Antibody Fv designs against PepQ

A tryptophan on a helix is the bulkiest residue in this site on the proline dipeptidase PepQ from Mycoplasmoidales. The rest of the site spans strands, loops and neighbouring helix positions. All structures and affinity changes here come from computation, and none has been measured at the bench.

Target sequence, possibly a single domain: MQLYEIKKSKFYSKVFEINSKAQVSKIIEDLKKQHKKASHICSAFVFRDDQGFLNSGYSDDKEPKGSAGLPLWNLISKHNLSNVLIVSIRYFGGVKLGKGPLMRAYLNSGKIALEAYLNN

Starting Fv: VH: QVQLVESGGGLVKPGGSLRLSCVSSGFNFSSYEMSWVRQAPGGGLEWVANIFYNTDLVYYVDSVKGRFTSSRDNTKNSLFLQLNSLRAEDTGIYYCTRVENGSANWGQGTLVTVSS VL: DVVLTQSPLSLPVILGQPASISCRSSQSLVGFNGTKQLNWFQQRPGQSPRRLIYKVSNRDSGVPERFSGSGSGTDFTLEISRVEAEDVGIYYCMQDLRLQPTFGQGTKVEIK

A model of the two together, with the target as the first chain:
């Protein structure tokens, strides 16, 4: 996982290849077990199924609405990706971020993971 | 029969706004991704926006990001496109489409003209 | 971005003769699990576009058998085996493999 740190919060991020909703669910469940002390496990995904339908979603996982999942989904859209899940896992460091700085933090965390994925 | 009927086009000055609507019938609207496609004078087609059926996510062509917003109301079988800060290059016929391996079904279109 | 280049842009045709339109993609259109997302549309004069072909070679319902699609990778073709007067119009290829769909520039078909 890639690490982004700001104001004592740590954001661990990774891109996963996926082709079903079941894979998304399993990855998120496994990450919840591995990161029991994480404050938030936020994500965004898109994939095309065998019938040609795009499936997409995002999760803010109790962050303010649109502050985490939406920035991650915007990365998927900007890079014209398909069949990926971006996850960013926050360990809260005791310093609150406003919604704007929080959105930027998730964006930066996702960028680092996406950069690592695209260079592999 | 799948039917898509667009409305809300018109003549507007640069910087103005319009709200386009698309009313659908003949299929389960809530189960389909929907799309907006526009046709410029001279015939070129450009994809504008898609809205997913199972989420509030919408994605846009770069030239309209921040100016256009799309939404849907599954209870009214309706798709919407709010056009703000309109420019001359936004002039064209705007089509609503049902997505199934691309734009499978098209409405008749509604004309948007942006002129001084 | 995925750029689709059609050739020719203008295609005069003779009734009853075959016609062919090429679409070349700047990137492979073979996706995850081997899916191929290249579609063909027809726009008759004064009408909305109509899908003819999806997933390279599948005709939509009600599309005459004289229309066929083929190709792989980056090179795709729409063929009309015997041109009829009603086939006049503009033909577009389109990809929706990536999140953002793109269209070819169009090929204008007219009877000579």
């Amino acid at each position: 996982m890639q690490l982004y740190e700001i104001k004592k919060s740590k954001f661990y991020s990774k891109v996963f290849e996926i082709n079903s909703k079941a894979q998304v669910s399993k990855i998120i469940e496994d990450l919840k077990k591995q990161h029991k002390k994480a404050s938030h496990i936020c994500s965004a995904f898109v994939f095309r199924d065998d019938q040609g339908f795009l499936n997409s979603g995002y999760s803010d996982d109790k962050e303010p609405k649109g502050s985490a999942g939406l920035p991650l989904w915007n990365l998927i859209s900007k890079h014209n990706l398909s069949n990926v899940l971006i996850v960013s896992i926050r360990y809260f460091g005791g310093v609150k971020l406003g919604k704007g700085p929080l959105m930027r933090a998730y964006l930066n965390s996702g960028k680092i993971a996406l950069e690592a994925y695209l260079n592999n | 029969q799948v039917q898509l009927v667009e409305s809300g086009g018109g003549l507007v000055k640069p910087g103005g706004s319009l709200r386009l609507s698309c009313v659908s019938s003949g299929f389960n609207f809530s189960s389909y991704e929907m799309s907006w496609v526009r046709q410029a004078p001279g015939g070129g087609l450009e994809w504008v926006a898609n809205i997913f059926y199972n989420t509030d996510l919408v994605y846009y062509v770069d030239s309209v990001k921040g100016r256009f917003t799309s939404s849907r109301d599954n209870t009214k079988n309706s798709l919407f496109l709010q056009l703000n800060s309109l420019r001359a290059e936004d002039t064209g016929i705007y089509y609503c489409t049902r997505v199934e391996n691309g734009s499978a079904n098209w409405g008749q279109g509604t004309l948007v003209t942006v002129s001084s | 971005d995925v750029v689709l280049t059609q050739s020719p842009l203008s295609l005069p045709v003779i009734l009853g003769q075959p016609a062919s339109i090429s679409c070349r993609s700047s990137q492979s259109l073979v996706g995850f699990n081997g899916t191929k997302q290249l579609n063909w549309f027809q726009q008759r004069p004064g009408q909305s576009p109509r899908r003819l072909i999806y997933k390279v070679s599948n005709r939509d319902s009600g599309v005459p058998e004289r229309f066929s699609g083929s190709g792989s990778g980056t090179d795709f073709t729409l063929e009309i085996s015997r041109v009829e007067a009603e086939d006049v119009g503009i033909y577009y290829c389109m990809q929706d493999l990536r999140l953002q769909p793109t269209f070819g520039q169009g090929t204008k078909v007219e009877i000579k």

Numbering runs sequentially along each chain. Binder residues are marked VH or VL, and unmarked ones belong to the target. At the start, VH lies against the Phe53 to Tyr58 strand and Trp73, while VL meets Asn19, Arg48, Asp50 and the Ser77 to Asn83 stretch. Each variant is built on the current lead and compared with it.

VL Leu99 to Val, in CDR-L3, decreases predicted affinity. The leucine rests on Ser77 and hydrogen bonds to Asn80 through its backbone. With valine there is no reliable binding mode, perhaps because it is shorter and branches closer to the backbone.

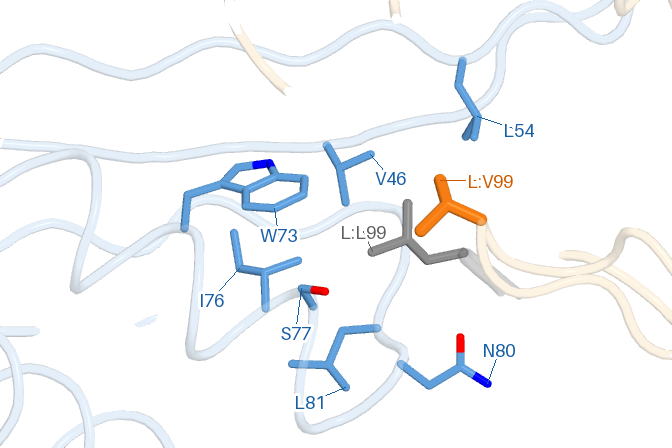
VL Leu99 to Val, overlaid on the lead's pose near Ser77 and Asn80, with the old side chain gray, the new one orange and target residues blue. Here and below, any dashes link polar atoms that lie close in one sampled model; some don't hold up in repeat predictions, and the text doesn't count them.

VH Leu57 to Phe, in CDR-H2, is predicted to be deleterious. Leucine fits against Tyr58 and Trp73, whereas the variant cannot be placed with confidence. A rigid ring may be too bulky beside these aromatics.

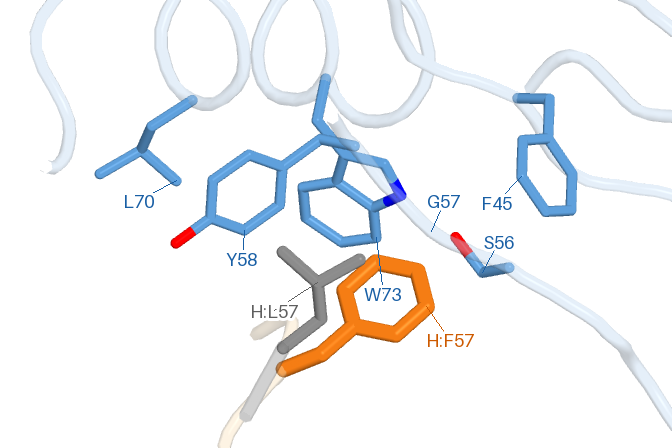
VH Leu57 to Phe, overlaid on the lead's pose near Tyr58 and Trp73.

Swapping VH Asp56 to Asn lowers predicted affinity. This CDR-H2 aspartate only grazes Tyr58, yet removing its charge leaves the complex uncertain. The contacts do not explain why.

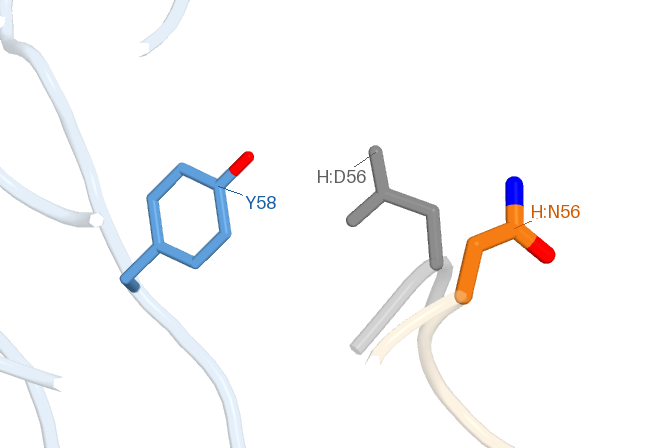
VH Asp56 to Asn beside Tyr58.

With VH Glu100 to Pro, in CDR-H3, predicted affinity decreases. The glutamate lies against Phe53, and the proline variant has no dependable pose. Proline restricts the backbone and removes its amide hydrogen, which may distort the loop.

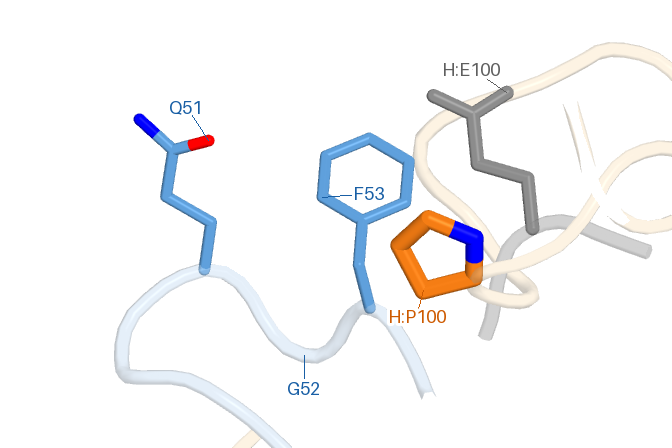
VH Glu100 to Pro near Gln51, Gly52 and Phe53.

VL Leu97 to Asp is predicted to be deleterious. The leucine makes only glancing contact with Ser82, so the loss of a convincing pose may reflect a change within CDR-L3 itself.

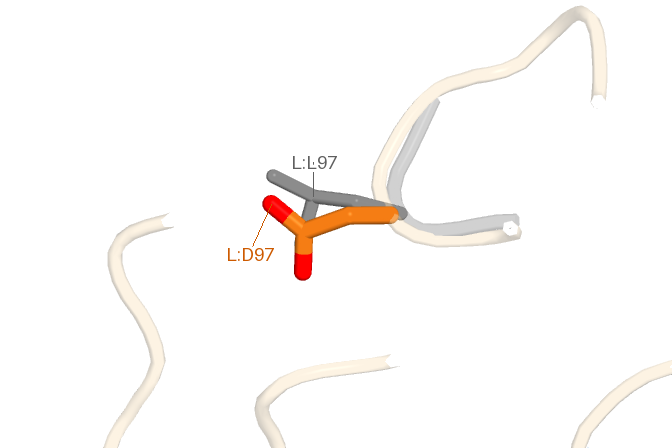
VL Leu97 to Asp, overlaid on the lead's pose, with no target residue close enough to draw.

VL Phe32 to Ile, in CDR-L1, is predicted to be neutral. The ring touches Asn19 and Asn83, while isoleucine keeps Asn83 and trades Asn19 for Glu17. An aromatic seems unnecessary here, though the lead retains it.

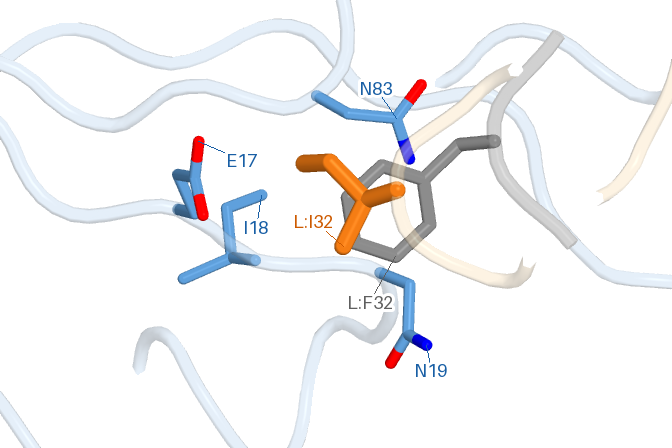
VL Phe32 to Ile among Glu17, Ile18, Asn19 and Asn83.

Predicted affinity falls with VL Leu99 to Thr. Leucine's contacts with Ser77 and Asn80 again give way to an uncertain complex. Threonine and valine are both short and beta-branched, which suggests that leucine's reach or shape matters.

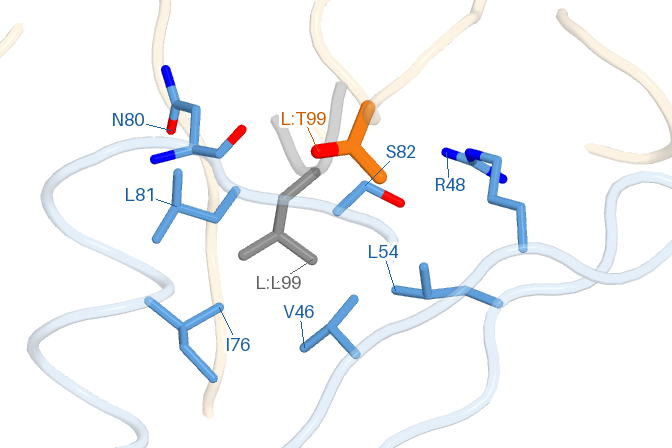
VL Leu99 to Thr near Ile76, Asn80 and Leu81.

VH Asn101 to Glu, in CDR-H3, is predicted to be deleterious. The asparagine just brushes Gln51 and Gly52, and no clear binding mode emerges with glutamate. Extra length or charge could be responsible, but such faint contacts cannot settle it.

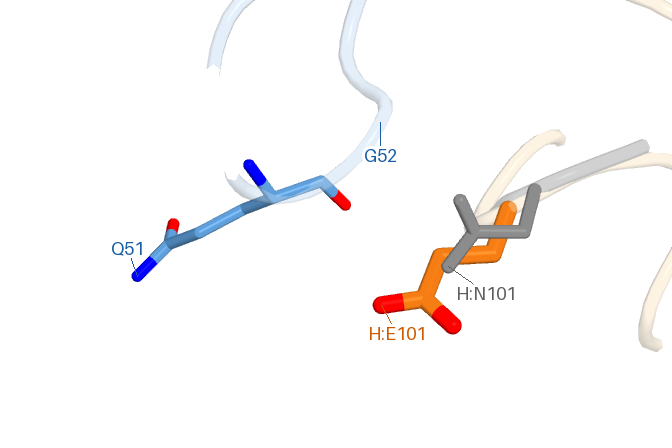
VH Asn101 to Glu, overlaid on the lead's pose near Gln51 and Gly52.

VL Asp96 to Ile, in CDR-L3, increases predicted affinity sharply. The aspartate hydrogen bonds to Arg48 through its backbone, without forming a salt bridge. Isoleucine packs against Arg48, plausibly along its nonpolar stem. Elsewhere, VH Phe52 reaches Asn55, VH Asn54 hydrogen bonds to the Ser56 backbone, and VH Asn101 pairs backbone to backbone with Gly52. This variant becomes the current lead.

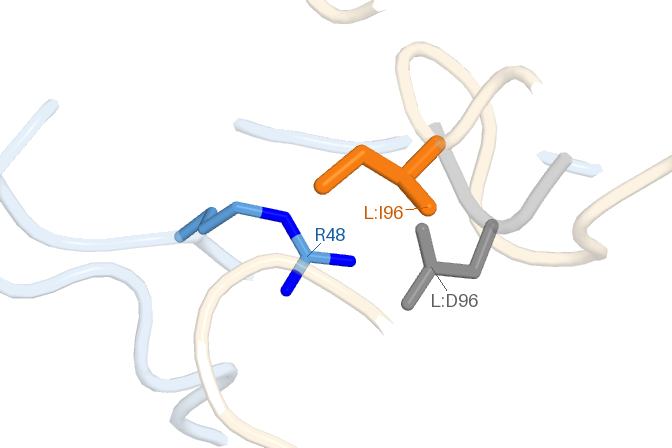
VL Asp96 to Ile beside Arg48.

Together, VH Phe52 to Trp, VH Tyr59 to Leu and VL Arg98 to Tyr are predicted to be strongly deleterious. In the lead, VH Phe52 covers Leu54 to Ser56, VH Tyr59 meets Leu54 and Trp73, and VL Arg98 lies on Asn80. The variant has no credible pose, and no single swap can be blamed.

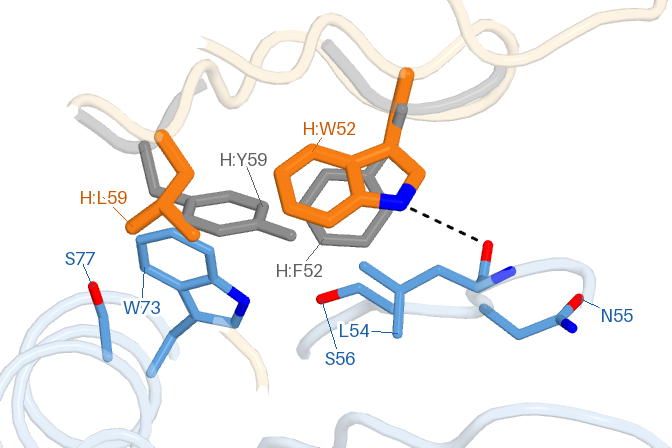
VH Phe52 to Trp and VH Tyr59 to Leu near Leu54, Asn55, Ser56 and Trp73.

VH Glu100 to Thr reduces predicted affinity. Threonine still touches Phe53, and VH Tyr59 gains Ser77, but VH Tyr59 leaves Leu54, VH Asn54 loses its bond to Ser56, and VL Gln100 stops packing against Asn80. Like proline, threonine may constrain the loop in a way that shifts the wider fit.

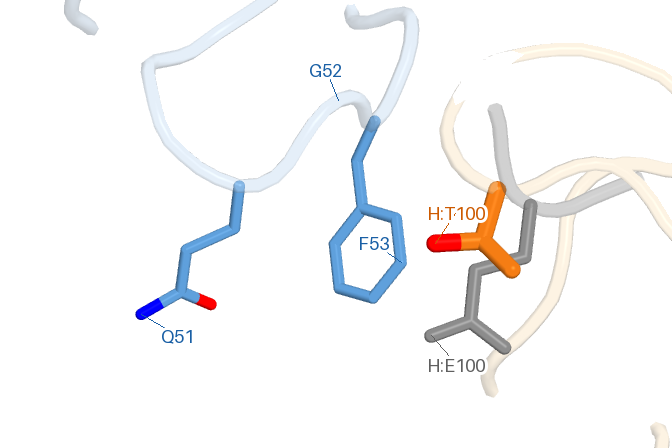
VH Glu100 to Thr near Gln51, Gly52 and Phe53.

VL Asn33 to Asp, in CDR-L1, brings a large increase in predicted affinity. Asparagine only skims Asn19 and Asp50, whereas aspartate hydrogen bonds to Asn19, probably because a carboxylate is a stronger acceptor. VH Tyr53 also settles against Asn55, and VL Leu99 forms a backbone-to-backbone bond with Asn80. The swap joins VL Ile96 in the current lead.

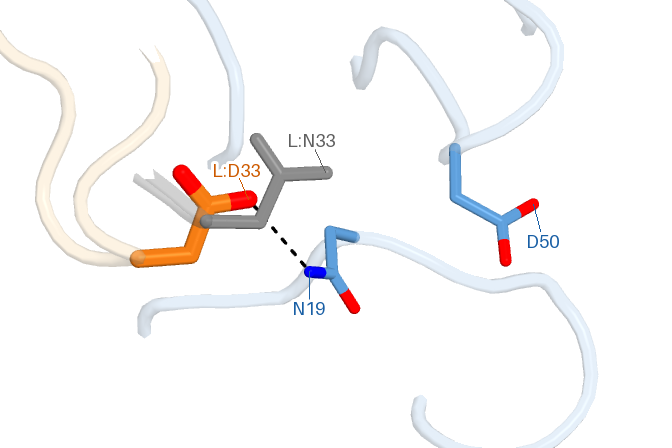
VL Asn33 to Asp near Asn19 and Asp50.

Combining VH Phe52 to Gly, VH Tyr53 to Trp and VH Asn101 to Gln makes predicted affinity drop steeply. Glycine gives up the packing along Leu54 to Ser56, and tryptophan loses the hydrogen bond to Asn55. Glutamine bonds to the Gln51 backbone, replacing the pairing with Gly52. The VL Asp33 bond to Asn19 and VL Ile96 packing on Arg48 also disappear. A weaker hold on the strand is a likely cause, though the swaps cannot be separated.

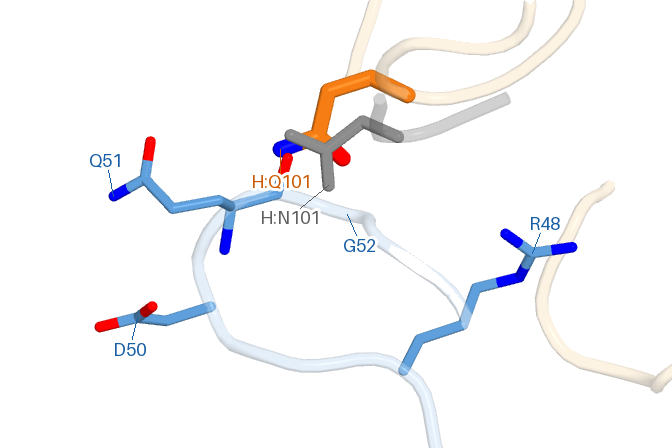
VH Asn101 to Gln near Arg48, Asp50, Gln51 and Gly52.

VL Asp33 to Asn, VL Ile96 to Asp and VL Arg98 to Lys are jointly predicted to be highly deleterious. The lead's residues engage Asn19, Arg48 and Asn80 respectively, and the variant cannot be reliably positioned. Reversing both earlier gains probably accounts for this, leaving the lysine's own effect unknown.

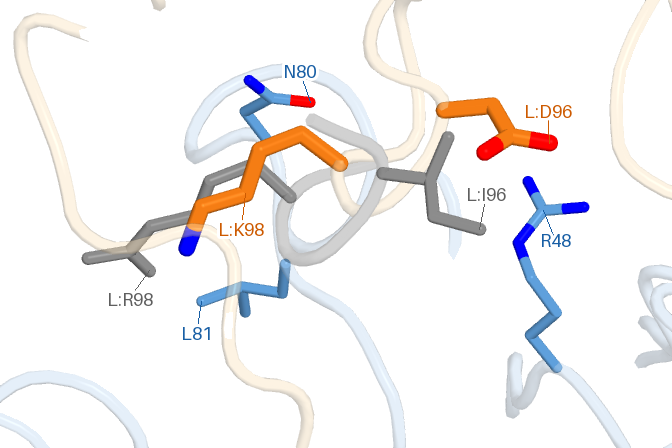
VL Arg98 to Lys and VL Ile96 to Asp near Arg48, Asn80 and Leu81.

VH Glu33 to Ser, VH Val99 to Asp and VL Arg98 to Lys are predicted to be beneficial as a set. In CDR-H1, serine keeps the contact with Leu54 and adds a hydrogen bond to its backbone. In CDR-H3, aspartate forms a salt bridge with Arg48, which valine hardly reaches. Lysine lies on Asn80 as arginine does. VH Asn50, VH Leu57 and VH Tyr59 gain contacts with Leu54, Gly57 and Ser77 respectively, while VL Leu99 and VL Gln100 loosen somewhat at Asn80. The new polar bonds may explain the gain, but no swap is isolated. All three enter the current lead.

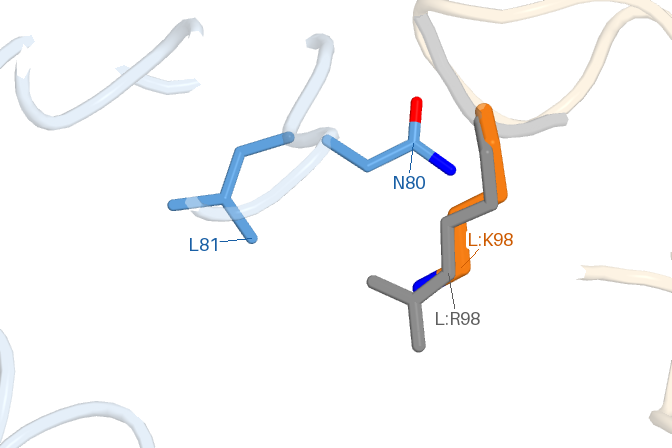
VL Arg98 to Lys beside Asn80 and Leu81.

VH Phe52 to Tyr, in CDR-H2, leaves predicted affinity essentially unchanged. Either ring covers Leu54 to Ser56, and the Val46 contact passes from this position to VL Leu99. The hydroxyl appears to add nothing, and the lead keeps phenylalanine.

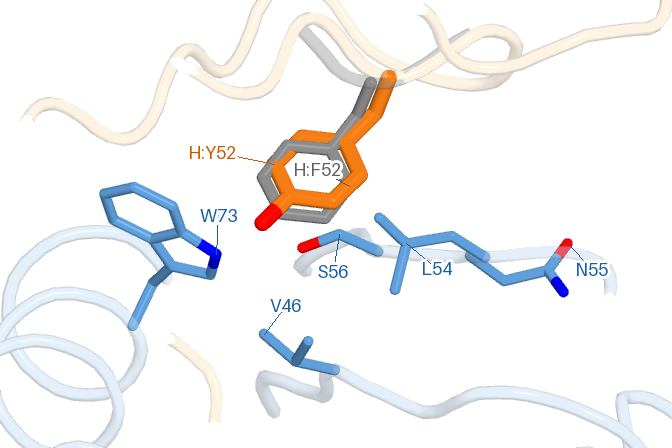
VH Phe52 to Tyr near Val46, Leu54, Asn55 and Ser56.

VH Glu100 to Asn is predicted to be neutral. Packing on Phe53 gives way to a hydrogen bond with the Gln51 backbone, apparently an even trade, and the glutamate stays. In this lead, the position does not seem to need a charge.

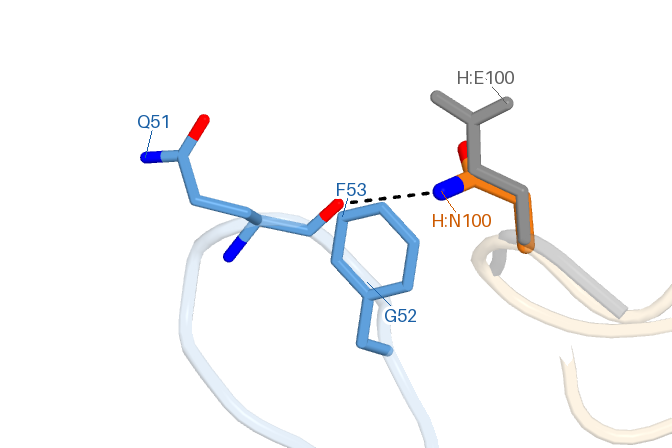
VH Glu100 to Asn near Gln51, Gly52 and Phe53.

The best design carries VH Ser33, VH Asp99, VL Asp33, VL Ile96 and VL Lys98. Its interface is modelled with confidence, and its predicted affinity is far above that of the start.

Final Fv: VH: QVQLVESGGGLVKPGGSLRLSCVSSGFNFSSYSMSWVRQAPGGGLEWVANIFYNTDLVYYVDSVKGRFTSSRDNTKNSLFLQLNSLRAEDTGIYYCTRDENGSANWGQGTLVTVSS VL: DVVLTQSPLSLPVILGQPASISCRSSQSLVGFDGTKQLNWFQQRPGQSPRRLIYKVSNRDSGVPERFSGSGSGTDFTLEISRVEAEDVGIYYCMQILKLQPTFGQGTKVEIK

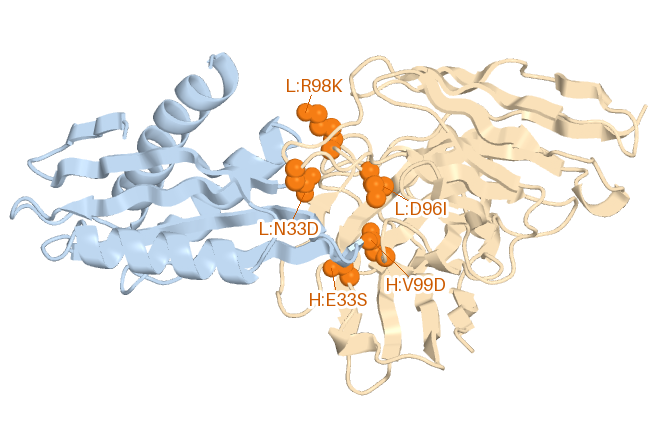
The final complex, with the target pale blue, the binder pale orange and side chains that differ from the start as orange spheres.

On this target, the predictions favor a nonpolar side chain against Arg48, supplied by VL Ile96, and a charged hydrogen bond acceptor facing Asn19, supplied by VL Asp33. These are the clearest individual gains. They also favor, as part of a combination, an acid at VH 99 to pair with Arg48 and a small hydroxyl at VH 33 to reach the Leu54 backbone.

The favored design covers Leu54 to Ser56 with Phe or Tyr at VH 52, bonds to Asn55 through VH Tyr53, and pairs with Gly52 through the VH Asn101 backbone. Leucine is preferred at VH 57 beside Tyr58 and Trp73, and at VL 99 beside Ser77 and Asn80. VL 32 accepts Phe or Ile, and VH 100 accepts Glu or Asn.

The predictions argue against Val or Thr at VL 99, Phe at VH 57, and Pro or Thr at VH 100. Even lightly contacting positions need care, since Asn at VH 56, Glu at VH 101 and Asp at VL 97 each lower predicted affinity in the starting design.